The binder, an antibody Fv, covered a largely helical surface of archaeal large ribosomal subunit protein uL29, where hydrophobic side chains lay among lysines, arginines and glutamates. Every structure and effect described here came from computation rather than measurement.

Target sequence: MAILRSKEIRDKKMKARESSMIDLKRELAKLNSQKASGRIPENSGKIREIRRTVARILTINKEEVTSK

Starting heavy and light chains: VH: QVQLPESGPRLVKPSETLSLTCSVSGESISSRRYYWTWIRQHPGKGLEWIGNILSSGRTSYSPSLKTRLTISIDTSKNQFYLRLNSATAADTAVYYCARYLLGYSSENDINFALDVWGQGTTVTVSS VL: DIVMTQSPLSLPVTPGEPASISCRSSQSVTVFGVFSFLDWYLQKPGQSPQLLIYLASNRFSGVPDRFSGSGSGTYFTLKISRVEAEDVGVYYCMQSVGKTYTFGQGTKVEIK

Predicted structure:
């Protein structure tokens, strides 16, 4: 669930992007909480990929806003 | 390190065109990760966003300047430009170029901000 | 166009004490209900502006942890937990949620 490519994001409707974003933010908060509690996350790469996916969704929305 | 020096005439006569160049070094202006930005600051006043340009040439302009404003880009020279027609004394300001980072940086963070600024160049519009 | 209003416009401070600056937008600068395109910049005397906070609450690389940002929607706050002499300058909020961007008027922070 953590990885969406730019093409996949562009194909999604705004509501689907919003739902994906809410899920990604929830997952990131959970993983960050686990990291802060002193657990060495086996999933440090997962946190990074979620951040990259969030950035891709935000970037695509910004590109669409700018192109209007 | 990325640097964004501004250059151009320091004195512009009223009704003439204010023209500035931002020379980007340490990074390719063709990168889709950035918008290239002009900002100005009037004497003793705050910051005013002028506009952005993408490497594709697409622009966004401040509504208050839009009718006089052209921002352009030359990827072969790694430069982008500001032209403001019909200059008046109200255009006297320090002009900055900057870059607006889109999304994920090389760090572990999400960015959407003006992360690198030029040093600024003062332009005076006076007869 | 989105108007950004800062308060106060002038903030004299005593070193070691906390400081707080607010920024209010005429329209929401938050997307997906969770991400606010609201930045904070500091312009120290004689310098170009520098980024402090992006997406409302994230400190830029190298920014001391005494700086913190919060808020969502139309109301945002920058806090300095213990002001130091090097923190003097003009603080600006900026929204970049839409096609056009706008700065607040600036808040001048100086030692009293």
């Amino acid at each position: 669930m953590a990885i969406l490519r730019s093409k996949e994001i562009r194909d999604k409707k705004m509501k689907a992007r919003e739902s994906s974003m809410i899920d990604l933010k929830r997952e990131l908060a959970k993983l960050n909480s686990q990291k802060a509690s002193g657990r060495i996350p086996e999933n440090s790469g997962k946190i990074r990929e979620i951040r990259r996916t969030v950035a891709r969704i935000l970037t695509i929305n910004k590109e669409e806003v700018t192109s209007k | 390190q990325v640097q964004l020096p501004e250059s151009g005439p320091r004195l512009v006569k009223p009704s003439e065109t204010l023209s500035l160049t931002c020379s980007v070094s340490g990074e390719s202006i063709s990168s889709r990760r950035y918008y290239w930005t002009w900002i100005r600051q009037h004497p003793g006043k705050g910051l005013e966003w002028i506009g952005n340009i993408l490497s594709s040439g697409r622009t966004s302009y401040s509504p208050s300047l839009k009718t006089r404003l052209t921002i352009s880009i030359d990827t072969s020279k790694n430069q982008f430009y500001l032209r403001l027609n019909s200059a008046t004394a109200a255009d006297t300001a320090v002009y900055y170029c900057a870059r607006y980072l889109l999304g994920y940086s090389s760090e572990n963070d999400i960015n959407f901000a003006l992360d690198v600024w030029g040093q600024g160049t003062t332009v005076t519009v006076s007869s | 166009d989105i108007v950004m209003t800062q308060s106060p416009l002038s903030l004299p401070v005593t070193p070691g004490e906390p400081a707080s600056i607010s920024c209010r937008s005429s329209q929401s600068v938050t997307v997906f209900g969770v991400f606010s395109f609201l930045d904070w910049y500091l312009q120290k005397p004689g310098q170009s502006p520098q980024l402090l906070i992006y997406l409302a609450s994230n400190r830029f690389s190298g920014v001391p942890d005494r700086f913190s940002g919060s808020g969502s929607g139309t109301y945002f706050t920058l806090k300095i937990s213990r002001v130091e002499a090097e923190d003097v300058g003009v603080y600006y909020c900026m929204q970049s949620v839409g096609k056009t961007y706008t700065f607040g008027q600036g808040t001048k922070v100086e030692i009293k």

Numbering runs sequentially along each chain, not by an antibody scheme. Binder residues are labelled heavy or light, and all others belong to the target.

At the start, light Phe32 and light Phe35 lay against the patch around Met21 and Leu58. Heavy Phe112 and light Phe37 spanned Leu58 and Lys62, while light Ser96 and light Tyr101 hydrogen-bonded to Lys62.

## Mutant 1: Heavy 54, light 32

Swapping heavy leucine 54 to isoleucine and light phenylalanine 32 to leucine was predicted to be about neutral for binding. Light Leu32 kept Met14, Arg17, Glu18 and Asn61 but lost Met21, Ile57 and Leu58. Light Val34 gained contact with Met21 and Ile22, perhaps compensating. Heavy 54 gave up only a marginal touch on Thr66.

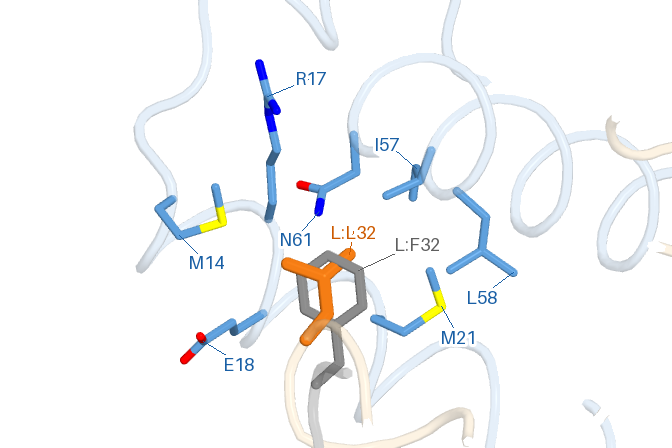
Light phenylalanine 32 to leucine near Met21, Ile57 and Leu58, with the old side chain gray, the new one orange and target residues blue. The close-ups each come from a single predicted structure, whose polar contacts are dashed; the text goes by what most predictions agree on, which may be fewer bonds.

## Mutant 2: Heavy 103 and 112

Heavy glycine 103 to tyrosine with heavy phenylalanine 112 to valine brought a large loss in predicted binding. No reliable complex emerged. Heavy Gly103 had lain close to Ala55 and Thr59, where a ring might not fit, and valine might have been too short to cover Leu58, Thr59 and Lys62.

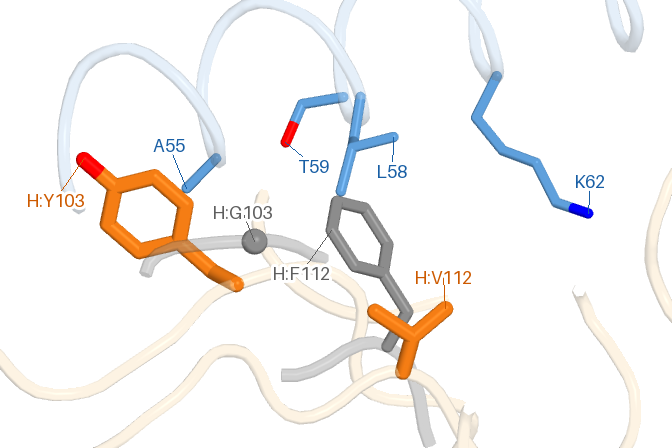
Heavy glycine 103 to tyrosine and heavy phenylalanine 112 to valine, with Ala55, Leu58, Thr59 and Lys62.

## Mutant 3: Heavy 58, light 32 and 58

With heavy arginine 58 to leucine, light phenylalanine 32 to tyrosine and light asparagine 58 to phenylalanine, predicted affinity exceeded that of the starting design. Light Tyr32 preserved the ring's packing and added a hydrogen bond to Arg17. Heavy Leu58 kept Thr66 and lost Ser67, while light Phe58 made no persistent contact in this model. Heavy Tyr100 also gained a hydrogen bond to Lys62. No single swap could be credited, and all three were carried forward.

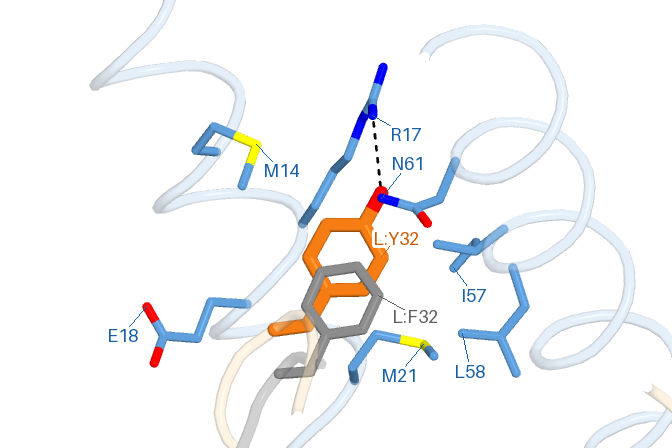
Light phenylalanine 32 to tyrosine among Met14, Arg17, Glu18 and Met21.

## Mutant 4: Light 33

Light glycine 33 to lysine tightened binding in the modeled complex. Glycine had only grazed Glu18, whereas lysine lay against it and formed a salt bridge. Pairing with this available negative charge probably explained the gain, and the swap joined the best design so far.

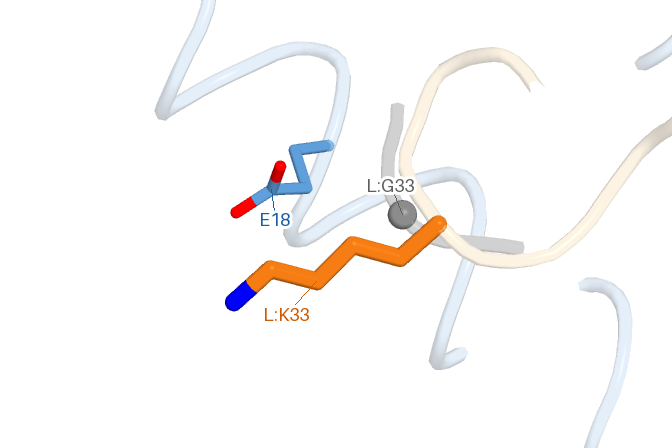
Light glycine 33 to lysine beside Glu18.

## Mutant 5: Heavy 35, light 35

Changing heavy tyrosine 35 to lysine and light phenylalanine 35 to aspartate was expected to compromise binding severely. The complex could not be modeled with confidence. Heavy Tyr35 had hydrogen-bonded to Thr66, and light Phe35 had covered Met21, Lys25, Val54 and Leu58. Burying a carboxylate on that mostly hydrophobic patch would probably be costly.

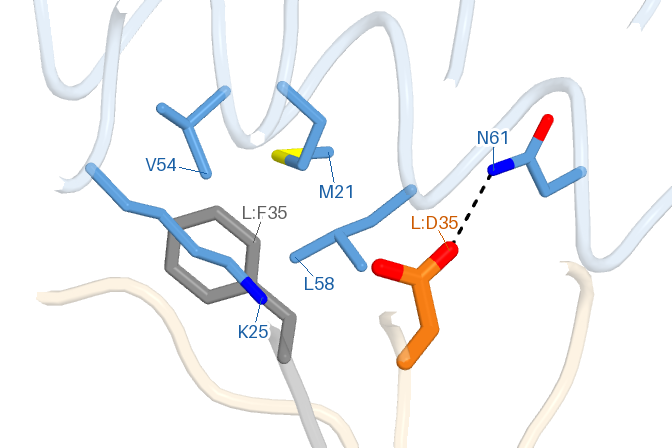
Light phenylalanine 35 to aspartate, with Met21, Lys25, Val54 and Leu58.

## Mutant 6: Heavy 112, light 55

Heavy phenylalanine 112 to tryptophan plus light leucine 55 to phenylalanine was predicted to destabilize binding. Each larger side chain touched the same residues as before, including Leu58. Hydrogen bonds from heavy Tyr100 to Lys62 and from the heavy Leu102 backbone to Thr59 disappeared, so the added bulk may have displaced the loop.

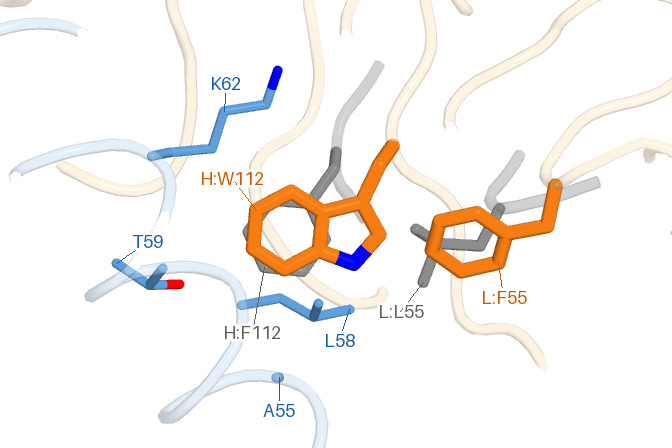
Heavy phenylalanine 112 to tryptophan and light leucine 55 to phenylalanine around Leu58.

## Mutant 7: Light 34, 35 and 37

Light valine 34 to proline, light phenylalanine 35 to leucine and light phenylalanine 37 to tyrosine together caused a steep computed loss in binding. No dependable structure resulted. Light Val34 had made a backbone hydrogen bond to Lys25, which proline could have disturbed by constraining the loop. The other swaps altered two rings that had rested on Leu58.

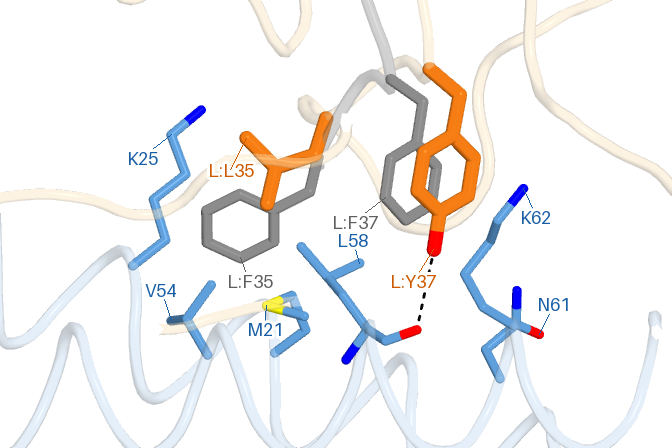
Light phenylalanine 35 to leucine and light phenylalanine 37 to tyrosine, with Met21, Leu58 and Lys62.

## Mutant 8: Heavy 112, light 55

After heavy phenylalanine 112 to arginine and light leucine 55 to aspartate, predicted affinity trailed far behind the best design so far. The binder's placement was uncertain. Both original side chains had covered Leu58, and charged replacements probably suited that nonpolar surface poorly.

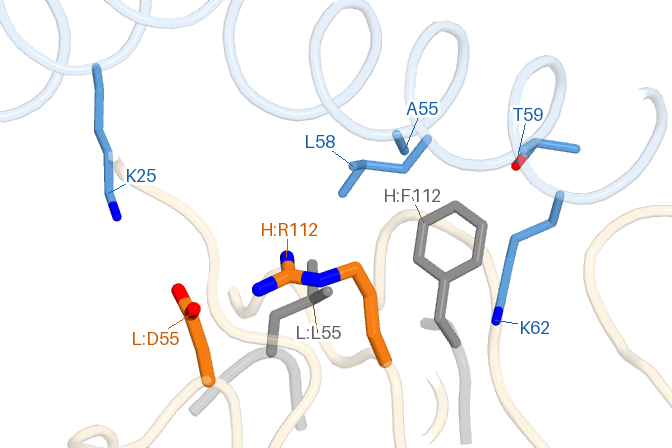
Heavy phenylalanine 112 to arginine and light leucine 55 to aspartate near Leu58 and Lys62.

## Mutant 9: Heavy 54

Heavy leucine 54 to arginine left modeled binding essentially unchanged. Leucine had made no lasting contact, and arginine merely brushed Glu63. An opposite charge nearby apparently offered little without a salt bridge.

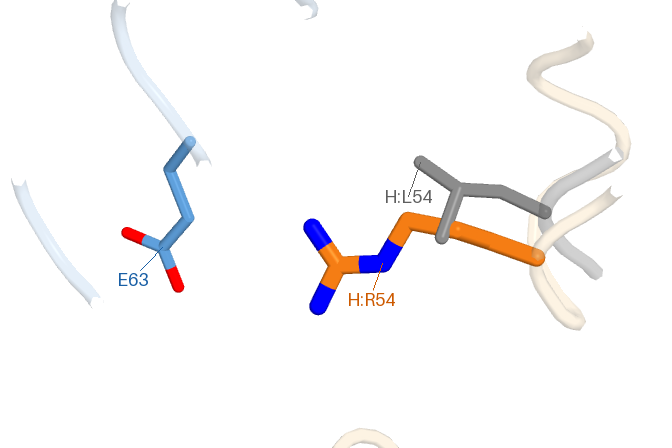
Heavy leucine 54 to arginine near Glu63.

## Mutant 10: Heavy 108, light 55 and 96

Heavy asparagine 108 to glutamate, light leucine 55 to phenylalanine and light serine 96 to tryptophan were expected to impair binding greatly. Light Trp96 kept the backbone hydrogen bond to Lys62 and pressed against that residue, while heavy Tyr100 lost hold of it, suggesting crowding. The heavy Leu102 bond to Thr59 also vanished. Light Phe55 stayed on Leu58, and heavy Glu108 scarcely reached Lys35 and Arg51.

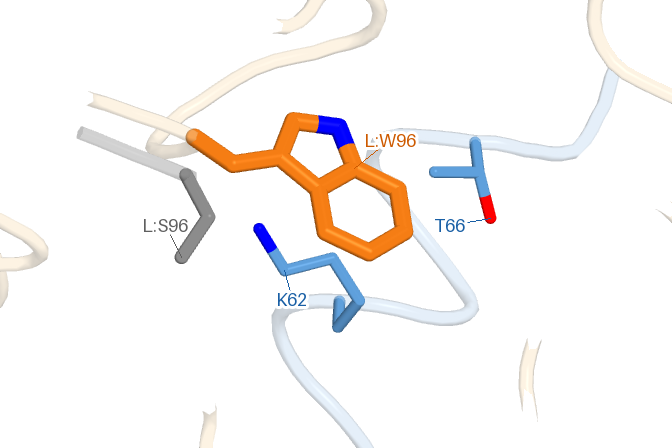
Light serine 96 to tryptophan, with Lys62 and Thr66.

## Mutant 11: Heavy 112, light 32

Heavy phenylalanine 112 to leucine with light tyrosine 32 to phenylalanine was roughly neutral for predicted binding. Heavy Leu112 retained only Leu58, and light Phe32 kept its packing without the Arg17 hydrogen bond. Heavy Tyr35 picked up Lys62, possibly compensating. Neither the heavy ring nor the light hydroxyl appeared essential.

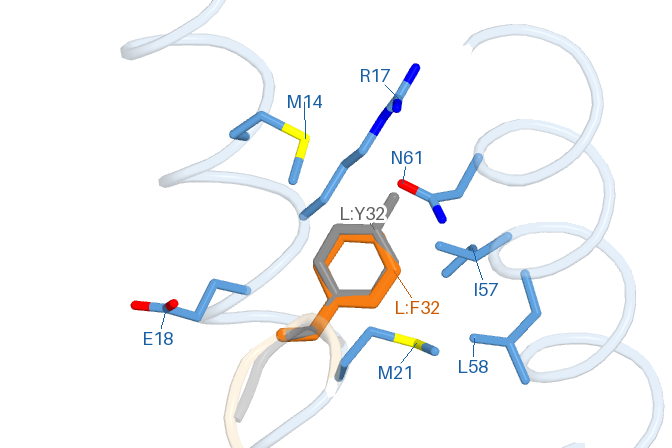
Light tyrosine 32 to phenylalanine beside Arg17, Glu18 and Met21.

## Mutant 12: Heavy 110 and 113

Heavy isoleucine 110 to aspartate and heavy alanine 113 to glycine produced a gain in predicted binding. Heavy Ile110 had touched Arg51 and Ala55, yet neither new residue held a steady contact. Instead, the heavy Asp109 backbone hydrogen-bonded to Arg51 and heavy Asn111 settled on Ala55, while heavy Tyr100 and heavy Leu102 lost their hydrogen bonds. The loop may have found a better fit, or benefited from negative charge near the target's arginines. Both swaps were carried forward.

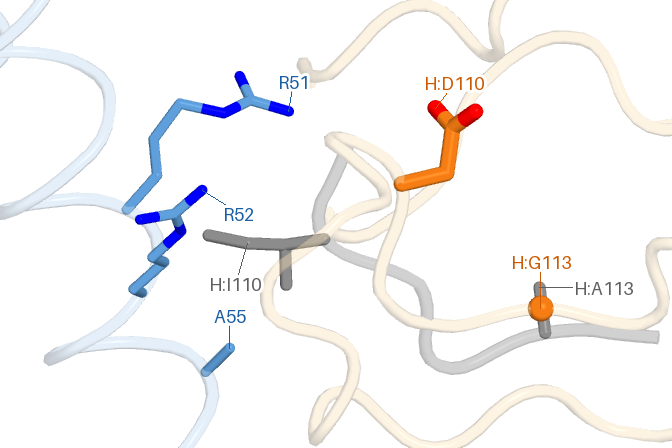
Heavy isoleucine 110 to aspartate and heavy alanine 113 to glycine, with Arg51, Arg52 and Ala55.

## Mutant 13: Light 35

With light phenylalanine 35 to leucine, predicted affinity fell far below that of the best design so far. Leucine still reached Met21 and Leu58 but lost Lys25 and Val54. This lone swap suggested that the patch needed the ring's breadth as well as its hydrophobicity, and it might also explain much of mutant 7.

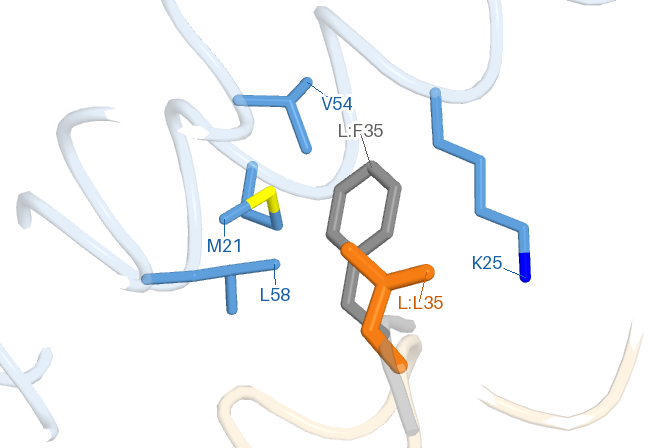
Light phenylalanine 35 to leucine among Met21, Lys25, Val54 and Leu58.

## Mutant 14: Heavy 100, light 99

Heavy tyrosine 100 to arginine and light lysine 99 to arginine loosened modeled binding sharply. Heavy Arg100 put positive charge beside Lys62, probably causing repulsion where tyrosine had packed. Light Arg99 traded a hydrogen bond to the Lys68 backbone for contact with Val65 and Thr66. New salt bridges, heavy Arg33 to Glu63 and heavy Asp110 to Arg51, did not make up the difference.

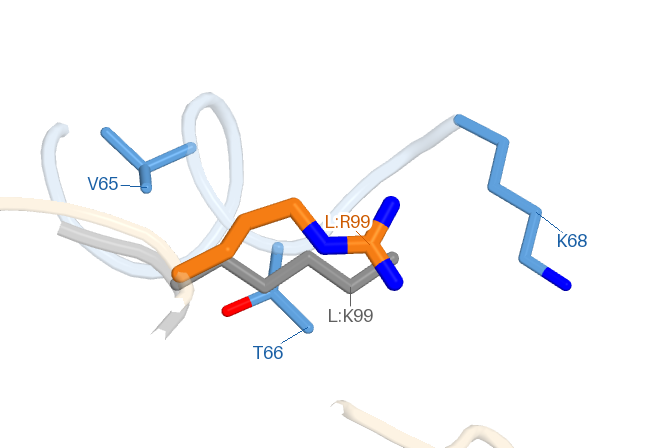
Light lysine 99 to arginine, with Val65, Thr66 and Lys68.

## Mutant 15: Light 34, 99 and 101

Light valine 34 to tyrosine, light lysine 99 to glutamate and light tyrosine 101 to tryptophan were expected to weaken binding substantially. Light Tyr34 lost Met21 and the backbone bond to Lys25, and the other two positions lost their hydrogen bonds to Lys68 and Lys62. The salt bridge from light Lys33 to Glu18 also broke, so the cost was probably shared.

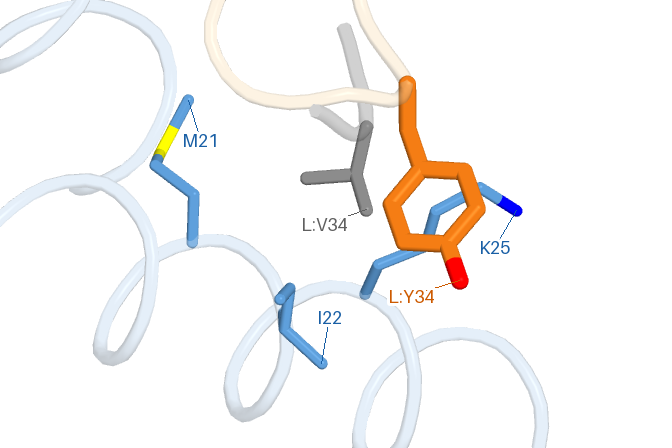
Light valine 34 to tyrosine near Met21, Ile22 and Lys25.

## Mutant 16: Heavy 104

Heavy tyrosine 104 to methionine was predicted to be nearly neutral for binding. Tyrosine had touched Thr59 and hydrogen-bonded to Glu63, whereas methionine only skimmed Arg56. The contacts did not explain why losing so much mattered so little.

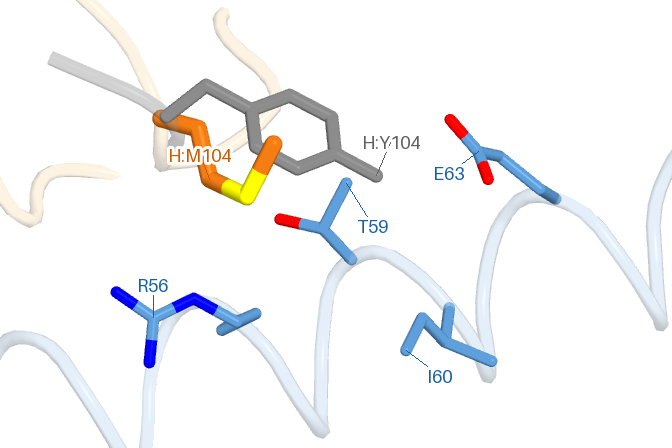
Heavy tyrosine 104 to methionine, with Arg56, Thr59 and Glu63.

## Mutant 17: Heavy 35 and 112

Heavy tyrosine 35 to leucine with heavy phenylalanine 112 to arginine led to a large computed loss in binding. Heavy Leu35 touched Lys62 but could not hydrogen-bond to Thr66. Heavy Arg112 kept Leu58 and bonded to Thr59, but left Ala55 and Lys62. Hydrogen bonds to Arg51 were also lost. As in mutant 8, arginine may have been unsuitable at heavy 112, though it was never tried alone.

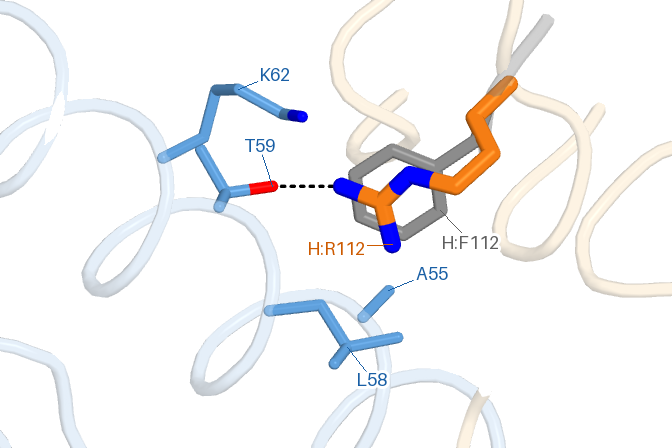
Heavy phenylalanine 112 to arginine, with Ala55, Leu58, Thr59 and Lys62.

## Mutant 18: Heavy 58, light 32 and 58

With heavy leucine 58 to histidine, light tyrosine 32 to isoleucine and light phenylalanine 58 to glutamate, predicted affinity lagged far behind the best design so far. Light Ile32 lost Met14, Arg17, Ile57 and Leu58, and light Lys33 lost its salt bridge. Light Phe58, which by then rested on Leu28 and Arg51, gave way to a salt bridge with Arg51, and heavy His58 bonded to the Thr66 backbone. These polar gains apparently failed to repay the losses.

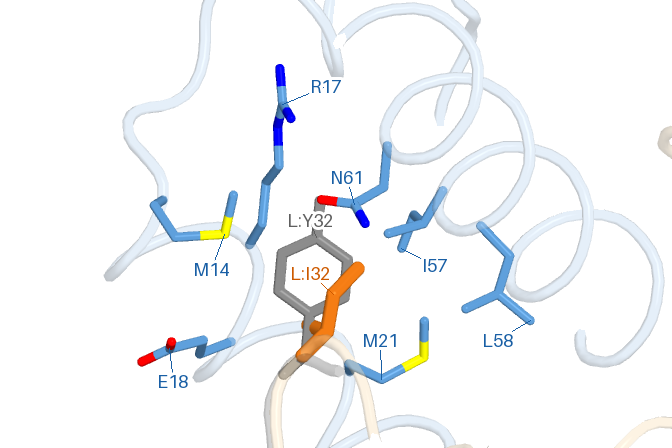
Light tyrosine 32 to isoleucine, with Met14, Arg17, Ile57 and Leu58.

## The final design and the target's preferences

Mutant 12 was the best overall, with a confidently modeled interface and predicted binding far better than the start. It carried heavy Leu58, Asp110 and Gly113, and light Tyr32, Lys33 and Phe58.

Final sequences: VH: QVQLPESGPRLVKPSETLSLTCSVSGESISSRRYYWTWIRQHPGKGLEWIGNILSSGLTSYSPSLKTRLTISIDTSKNQFYLRLNSATAADTAVYYCARYLLGYSSENDDNFGLDVWGQGTTVTVSS VL: DIVMTQSPLSLPVTPGEPASISCRSSQSVTVYKVFSFLDWYLQKPGQSPQLLIYLASFRFSGVPDRFSGSGSGTYFTLKISRVEAEDVGVYYCMQSVGKTYTFGQGTKVEIK

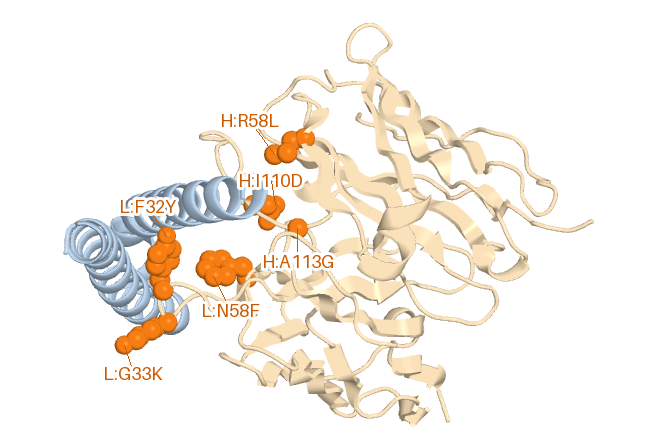
The final complex, with the target pale blue, the binder pale orange and side chains differing from the start as orange spheres.

The predictions favored broad hydrophobic cover over Met21, Val54 and Leu58, above all phenylalanine at light 35. Light 32 accepted tyrosine, phenylalanine or leucine, and heavy 112 accepted phenylalanine or leucine. They also favored lysine at light 33 to pair with Glu18 and, as a pair, aspartate and glycine at heavy 110 and 113. Around Lys62, the better designs kept uncharged partners: tyrosines at heavy 100 and light 101, and serine at light 96. Heavy 54 and 104 tolerated the swaps tried.

The predictions argued against shrinking light 35. Less directly, since those swaps came in groups, they disfavored charges over Leu58, positive charge beside Lys62 and extra bulk around either residue.